# Side-chain changes in a minibinder against a phage ABA sandwich domain

The site on this phage ABA sandwich domain-containing protein posed a mixed chemical problem. A strand edge offered backbone hydrogen bonds, while the helices and loops around it placed nonpolar side chains beside charged ones, which are costly to shield from water. All structures and binding outcomes described here were predicted by computation, and none came from an experiment.

Target sequence: MKETLHQWLARRTQLPGVLACGVRYPDKTSFTQTWSADFPAQALDNALRCMSDAFQVLKINFFPHERARWVYEHAFLYCARRDDGICLGIFTAKDPQTFDAAAVEYLVEEFRLLDNATPKQEAKA

Starting 67-residue minibinder: NSLARVLENRVKLIRVGGRESLEILPDPKADKNLDPIFRADEEELSKTDEDEVVFDSLAEFLEAQRQ

Predicted complex (target, then binder):
């Protein structure tokens, strides 16, 4: 039985310096997780919406950029878009002694390569 | 609205080792009452390396790329 995308996200984002994360679907629903009081769910949803809008603008204009990083005062947001339109955002600390940028970039690429048949979540009933 | 805000963000295009990456930088004039963790990095906004091309907005980045 294949791991769901939400299960994958919960398992794979257990990395040093990851503060919060989430995925946003083309139907405008999101799944988020946070480990910091500084990242309340509404703020995460707003950031993921902006992320998704940025990738949509790039796609509509035929640019190949499938990854981007937002730079905030106290956090990075590492982002990726899949061909099926699902987007990932990972919030990290900025101190290189606290987070491993190479590990996060590898995780983002793994997300892009996940099987398109991966279910977003199990049926609720 | 989130789309309009995204179009106004500053963009850095970074070329290192033949790779191209995109950084999005929030507008420092954006609503300062937002969650503090999402404040703009003002030092990053003033910084430019030789490997970086800076556009004042995503809209300007898109226009430049069409040419």
């Amino acid at each position: 039985m294949k791991e769901t995308l939400h299960q994958w996200l919960a398992r794979r984002t257990q990395l040093p310096g990851v503060l919060a994360c989430g995925v946003r679907y083309p139907d405008k629903t999101s799944f988020t997780q946070t480990w910091s009081a500084d990242f309340p769910a509404q703020a995460l949803d707003n950031a993921l919406r902006c992320m998704s809008d940025a990738f949509q603008v790039l796609k509509i204009n035929f640019f190949p950029h499938e990854r981007a990083r937002w730079v905030y005062e106290h956090a990075f947001l590492y982002c990726a878009r899949r061909d099926d339109g699902i987007c990932l955002g990972i919030f990290t600390a900025k101190d290189p002694q606290t987070f491993d940028a190479a590990a996060v970039e590898y995780l983002v690429e793994e997300f892009r390569l996940l099987d398109n048949a991966t279910p977003k979540q199990e049926a609720k009933a | 609205n989130s789309l309009a805000r995204v179009l106004e963000n500053r963009v850095k295009l970074i070329r290192v080792g033949g790779r191209e990456s995109l950084e999005i930088l929030p507008d420092p004039k954006a609503d300062k009452n937002l969650d503090p963790i999402f404040r703009a990095d003002e030092e990053e906004l003033s910084k430019t390396d030789e490997d970086e091309v800076v556009f004042d907005s995503l809209a300007e980045f898109l226009e430049a790329q069409r040419q």

In the starting model, the binder's second strand paired with the target strand at Arg69 and Val71. Its first helix lay against target Asp53, its third helix against target Asn61 and Phe63, and a loop reached target Phe39, Tyr72 and Lys94. Each variant was made from the running best and compared with it.

## Phe38Tyr + Asp41Glu

Under Phe38Tyr + Asp41Glu, predicted affinity for the target went down. In the binder's loop, Phe38 had nestled among target Phe39, Ala43, Tyr72 and Phe91, while Asp41 formed a salt bridge with target Lys94. The variant added a hydroxyl to the ring and lengthened the acid. It could not be placed reliably on the target, and this pair alone could not show which change was responsible.

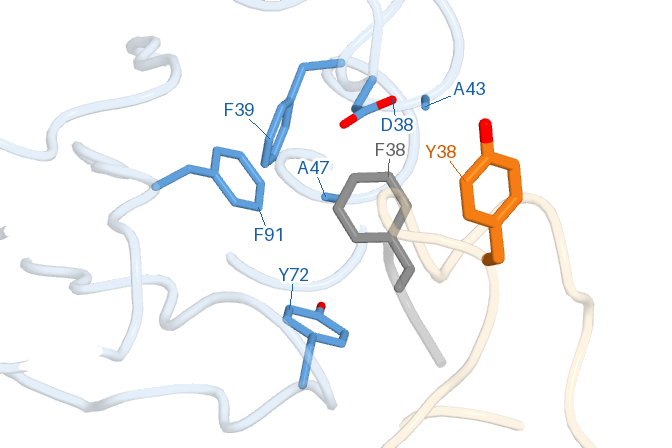
Phe38Tyr laid onto the earlier design's pose, with the old side chain gray, the new one orange, and target residues including Phe39, Tyr72 and Phe91 blue. Only one of the repeated predictions is pictured each time, with dashes for its possible hydrogen bonds; some don't hold up in repeat predictions, and the text doesn't count them.

## Gln65Lys

Gln65Lys left the design a roughly equal binder in the prediction. Both side chains rested on target Phe63 from the third helix, suggesting that the methylenes of lysine could stand in for those of glutamine. New loop contacts with target Asp38, Ala43 and Ala47 brought no evident benefit, and the change was not kept.

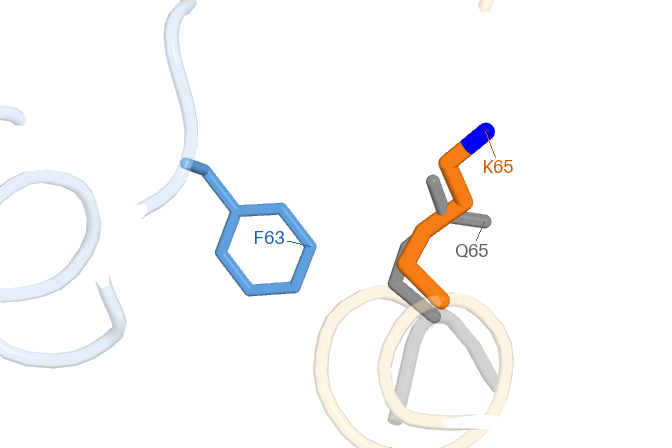
Gln65Lys beside target Phe63.

## Phe38Tyr

With Phe38Tyr alone, the binder's modelled hold on the target loosened. Again no dependable bound arrangement emerged. The added hydroxyl was therefore enough to do harm, probably because the largely nonpolar pocket around binder Phe38 offered it too little room or no hydrogen-bond partner.

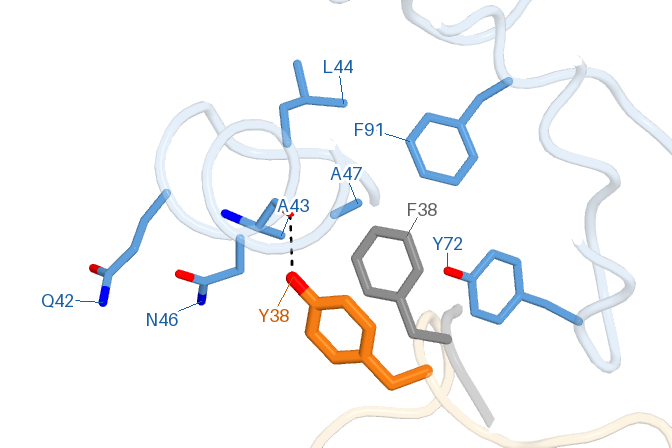
Phe38Tyr with target Ala43, Ala47, Tyr72 and Phe91.

## Asn9Met

Put simply, Asn9Met was predicted to make the binder stick about as tightly as before. In a binder loop, Asn9 had only grazed target Trp70, whereas the longer, nonpolar methionine lay against target Cys50 and Trp70. Among other shifts, binder Leu3 lost its backbone hydrogen bond to target Asp53, so gains and losses may have cancelled. The starting design remained the running best.

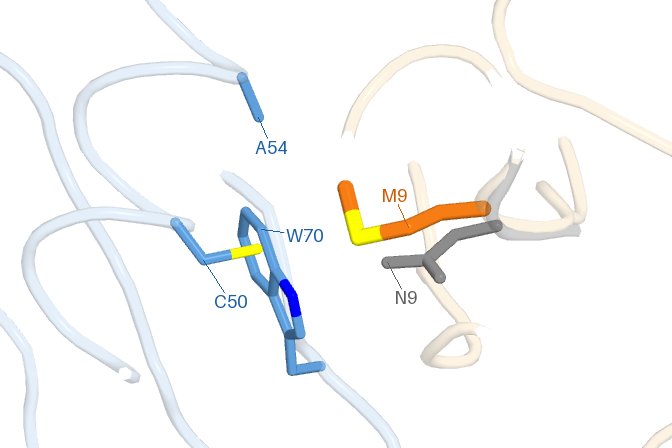
Asn9Met with target Cys50, Ala54 and Trp70.

## Glu23Asn + Ala30Val

In the case of Glu23Asn + Ala30Val, computed binding improved greatly. On the binder's second strand, Asn23 replaced a salt bridge to target Arg69 with a hydrogen bond and stayed against target Val71. Binder loop position 30 had no lasting target contact in either form. In the first helix, Leu3 gained packing against target Gln56 and Val57, although several other contacts disappeared.

The short amide may have suited the paired strands, or valine may have restrained the loop, but neither change was tested alone. Both were carried forward.

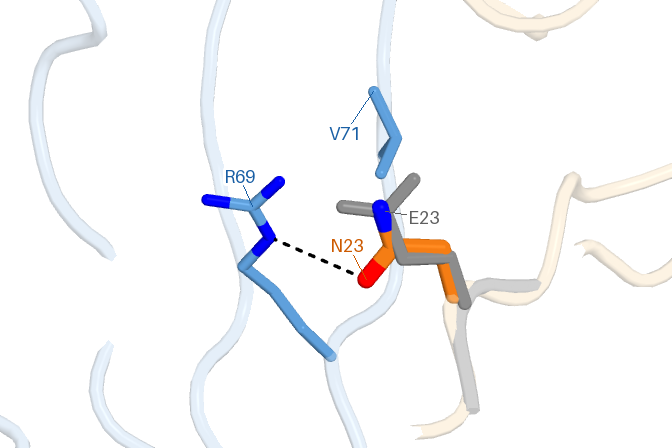
Glu23Asn with target Arg69 and Val71.

## Asp41Gln

Under Asp41Gln, expected affinity fell sharply. In the running best, loop residue Asp41 lay against target Val71, shared a backbone hydrogen bond with it, and formed a salt bridge to target Lys94. Glutamine lost both Val71 contacts, leaned on target Glu73, and offered Lys94 only a hydrogen bond. The lost charge and the extra length may both have mattered.

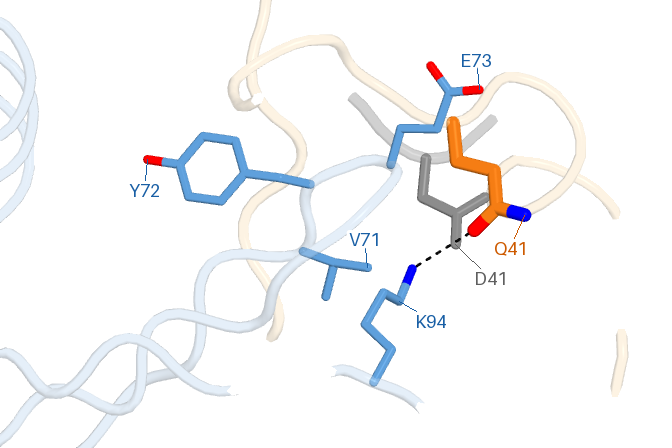
Asp41Gln with target Val71, Glu73 and Lys94.

## Leu22Tyr + Ile37Val

Leu22Tyr + Ile37Val left a far weaker predicted binder. On the second strand, tyrosine gained a hydrogen bond to target His65 and contact with Ala68, but gave up leucine's packing against target Leu58. In the loop, the smaller valine still reached target Phe39 but not Asp38. Binder Asp41 also lost its contacts with target Val71. Either change could have unsettled the interface, and neither was kept.

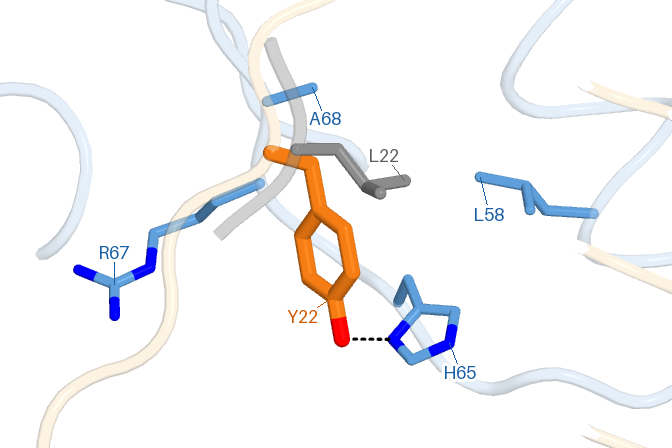
Leu22Tyr with target Leu58, His65 and Ala68.

## Asp41Leu

With Asp41Leu, the computed hold on the target loosened greatly, and the binder's placement became uncertain. Leucine branches as aspartate does but cannot pair with target Lys94. Together with the glutamine variant, this suggested that the loop needed a carboxylate here.

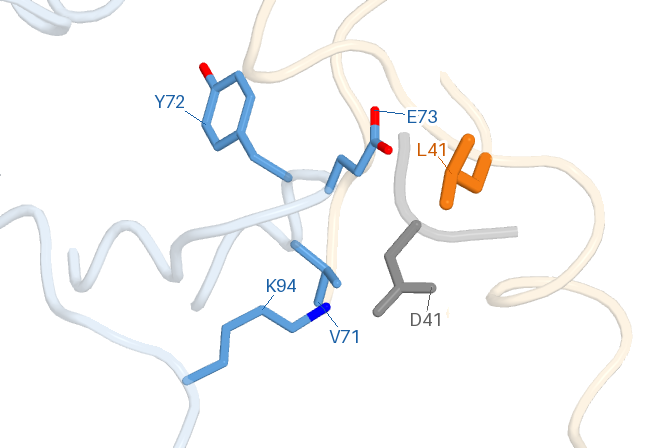
Asp41Leu with target Val71, Tyr72, Glu73 and Lys94.

## Leu22Tyr + Phe38Ile

In short, Leu22Tyr + Phe38Ile was predicted to make the binder stick far less tightly. Binder Leu22 had contacted target Leu58 and His65, and binder Phe38 had occupied the aromatic pocket. The new model was too uncertain to assign contacts. Isoleucine plausibly filled the pocket less well than a flat ring, but the bulkier tyrosine on the strand could also have been responsible.

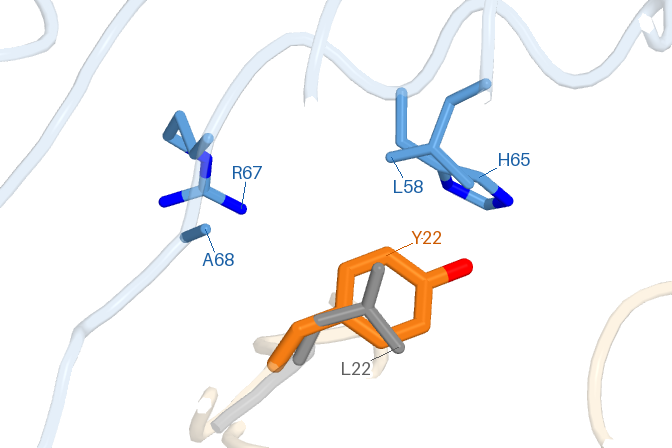
Leu22Tyr with target Leu58, His65, Arg67 and Ala68.

## Leu25Tyr

As for Leu25Tyr, predicted binding improved. Leucine on the binder's second strand had merely brushed target Trp70 and Val71, whereas tyrosine settled against Val71. Binder Glu44 lost its own contact with that valine. Tyrosine generally suits strands, and its broad ring probably covered the neighbouring nonpolar side chain better. The change joined the running best.

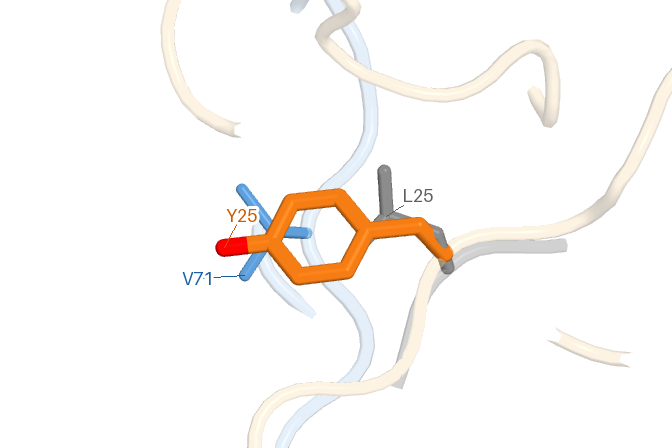
Leu25Tyr beside target Val71.

## Glu20Phe + Leu58Asn

Under Glu20Phe + Leu58Asn, modelled affinity dropped steeply. Binder position 20, on the second strand, scarcely reached target His65 before or after. In the third helix, binder position 58 exchanged faint contacts with target Val57 and Leu58 for one with target Phe62. Binder Ser2 lost its hydrogen bond to target Asp53, while binder Leu22 gained contact with target Ala68. These small shifts did not readily explain the loss, although asparagine may have destabilized the helix.

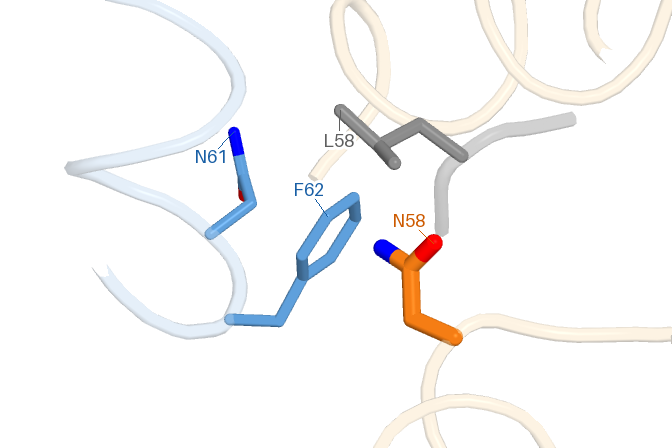
Binder Leu58Asn near target Asn61 and Phe62, with the old binder laid onto the new pose.

## Gln65Met

Gln65Met left a binder expected to be about equally good, and was not retained. Like glutamine and lysine, methionine lay against target Phe63. This third-helix contact seemed to depend little on the chemistry at the tip of a long, flexible side chain.

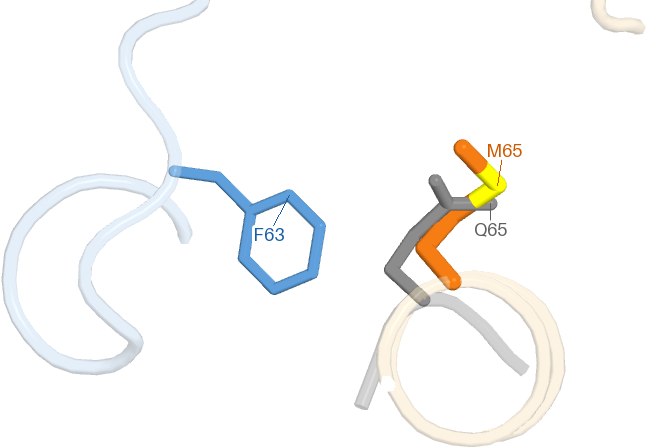
Gln65Met beside target Phe63.

## Leu22Gln

With Leu22Gln, the predicted hold loosened markedly. This binder strand position kept its backbone hydrogen bond to target Arg69, and glutamine added packing and a hydrogen bond with target His65, so the contacts did not explain the outcome. One possibility was that partly burying a polar group cost more than the new bond repaid, which would also fit both variants containing Tyr22.

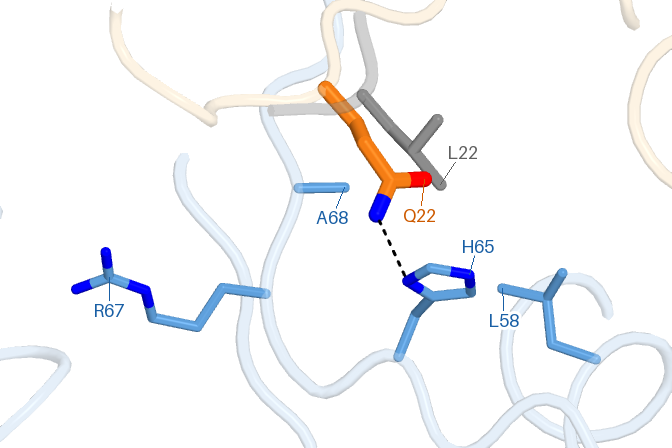
Leu22Gln with target Leu58, His65 and Ala68.

## Glu20Ile

Put simply, Glu20Ile had the modelled binder sticking much as before, and was not kept. Isoleucine, like glutamate, only skimmed target His65. This strand position probably lay too far toward the rim for a nonpolar side chain to gain useful packing.

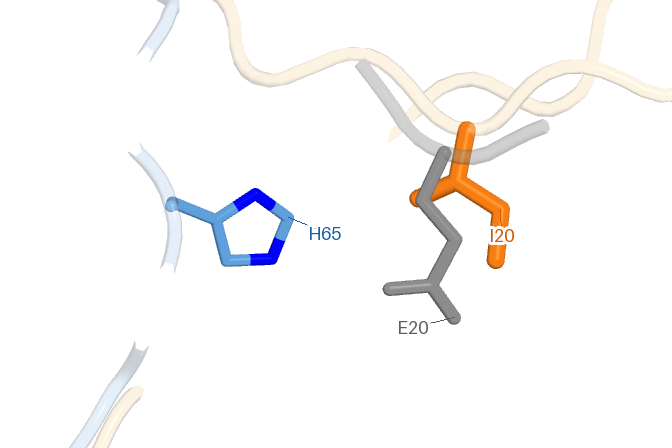
Glu20Ile near target His65.

## Leu58Met

For Leu58Met, computed binding was essentially unaffected, and the running best stood. Methionine in the binder's third helix kept the same marginal contacts with target Val57 and Leu58. Its tolerance was consistent with a preference for nonpolar, helix-forming residues here, without proving that asparagine had caused the earlier loss.

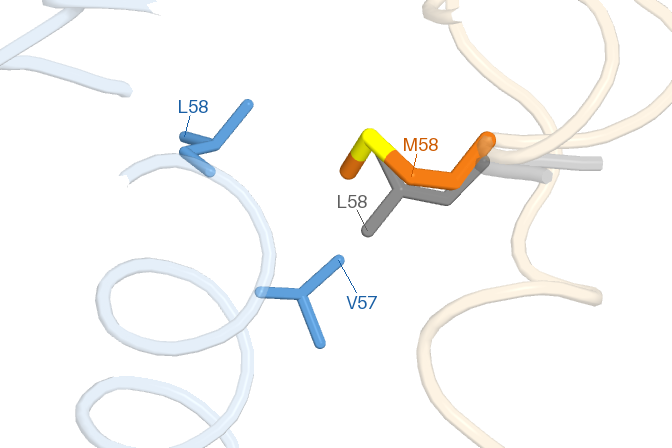
Binder Leu58Met near target Val57 and Leu58.

## Arg39Lys + Leu62Trp

Under Arg39Lys + Leu62Trp, predicted affinity went down by a large margin. Lysine preserved the binder loop's backbone hydrogen bond to target Glu73. In the third helix, tryptophan kept leucine's packing against target Asn61 and Phe63 and added a hydrogen bond to Asn61, while binder Glu20 regained one to target His65. The contacts thus gave no reason for the decline. Crowding by the indole or loss of a structural role for arginine remained possible.

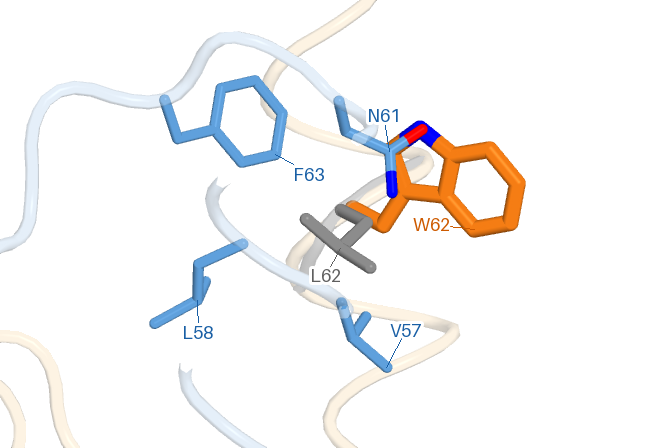
Leu62Trp with target Val57, Leu58, Asn61 and Phe63.

## Ala40Lys

Ala40Lys left the design a far weaker binder by computation. Neither residue at this loop position made more than glancing contact with target Val71, Tyr72 and Glu73, but the adjacent binder Asp41 lost its backbone hydrogen bond to target Val71. The long, charged side chain may have distorted the loop where it met the target strand.

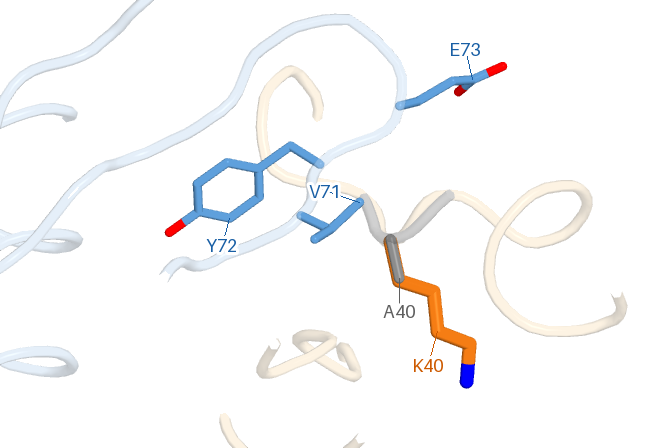
Ala40Lys with target Val71, Tyr72 and Glu73.

## Glu23Asn + Leu25Tyr + Ala30Val

The best design overall carried Glu23Asn + Leu25Tyr + Ala30Val. It was predicted to bind far better than the starting design, with a confidently modelled interface.

Final sequence: NSLARVLENRVKLIRVGGRESLNIYPDPKVDKNLDPIFRADEEELSKTDEDEVVFDSLAEFLEAQRQ

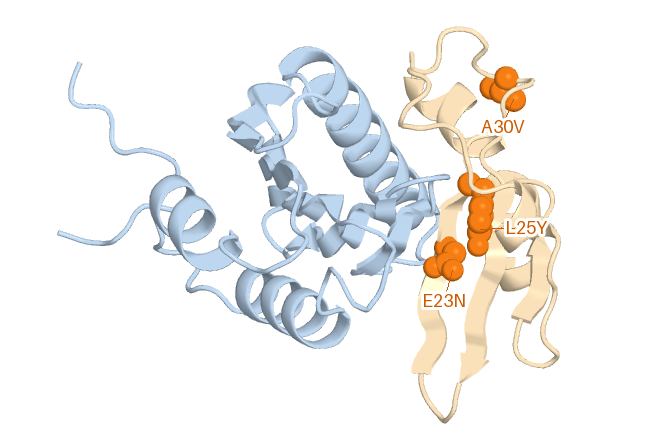
The whole final complex, with the target pale blue, the binder pale orange, and side chains that differ from the start shown as orange spheres.

The predictions favored a binder whose residues 22 and 24 paired through their backbones with the target strand at Arg69 and Val71. Along that binder strand they favored leucine at 22, an aromatic tyrosine at 25, and asparagine at 23, the last assessed only together with Val30. In the binder's loop they favored Phe38 for the aromatic pocket, a small alanine at 40, and the short, acidic Asp41 facing target Lys94. Binder Leu3, Val6 and Leu62 supplied flanking nonpolar contacts, while positions 9, 20, 58 and 65 accepted the single changes tried without gain.

The predictions disfavored a hydroxyl on the ring at binder position 38, neutral replacements at 41, glutamine at 22 and lysine at 40. They also gave little reason to trade leucine for an extra hydrogen bond, since every variant that did so at binder position 22 or 62 fared far worse.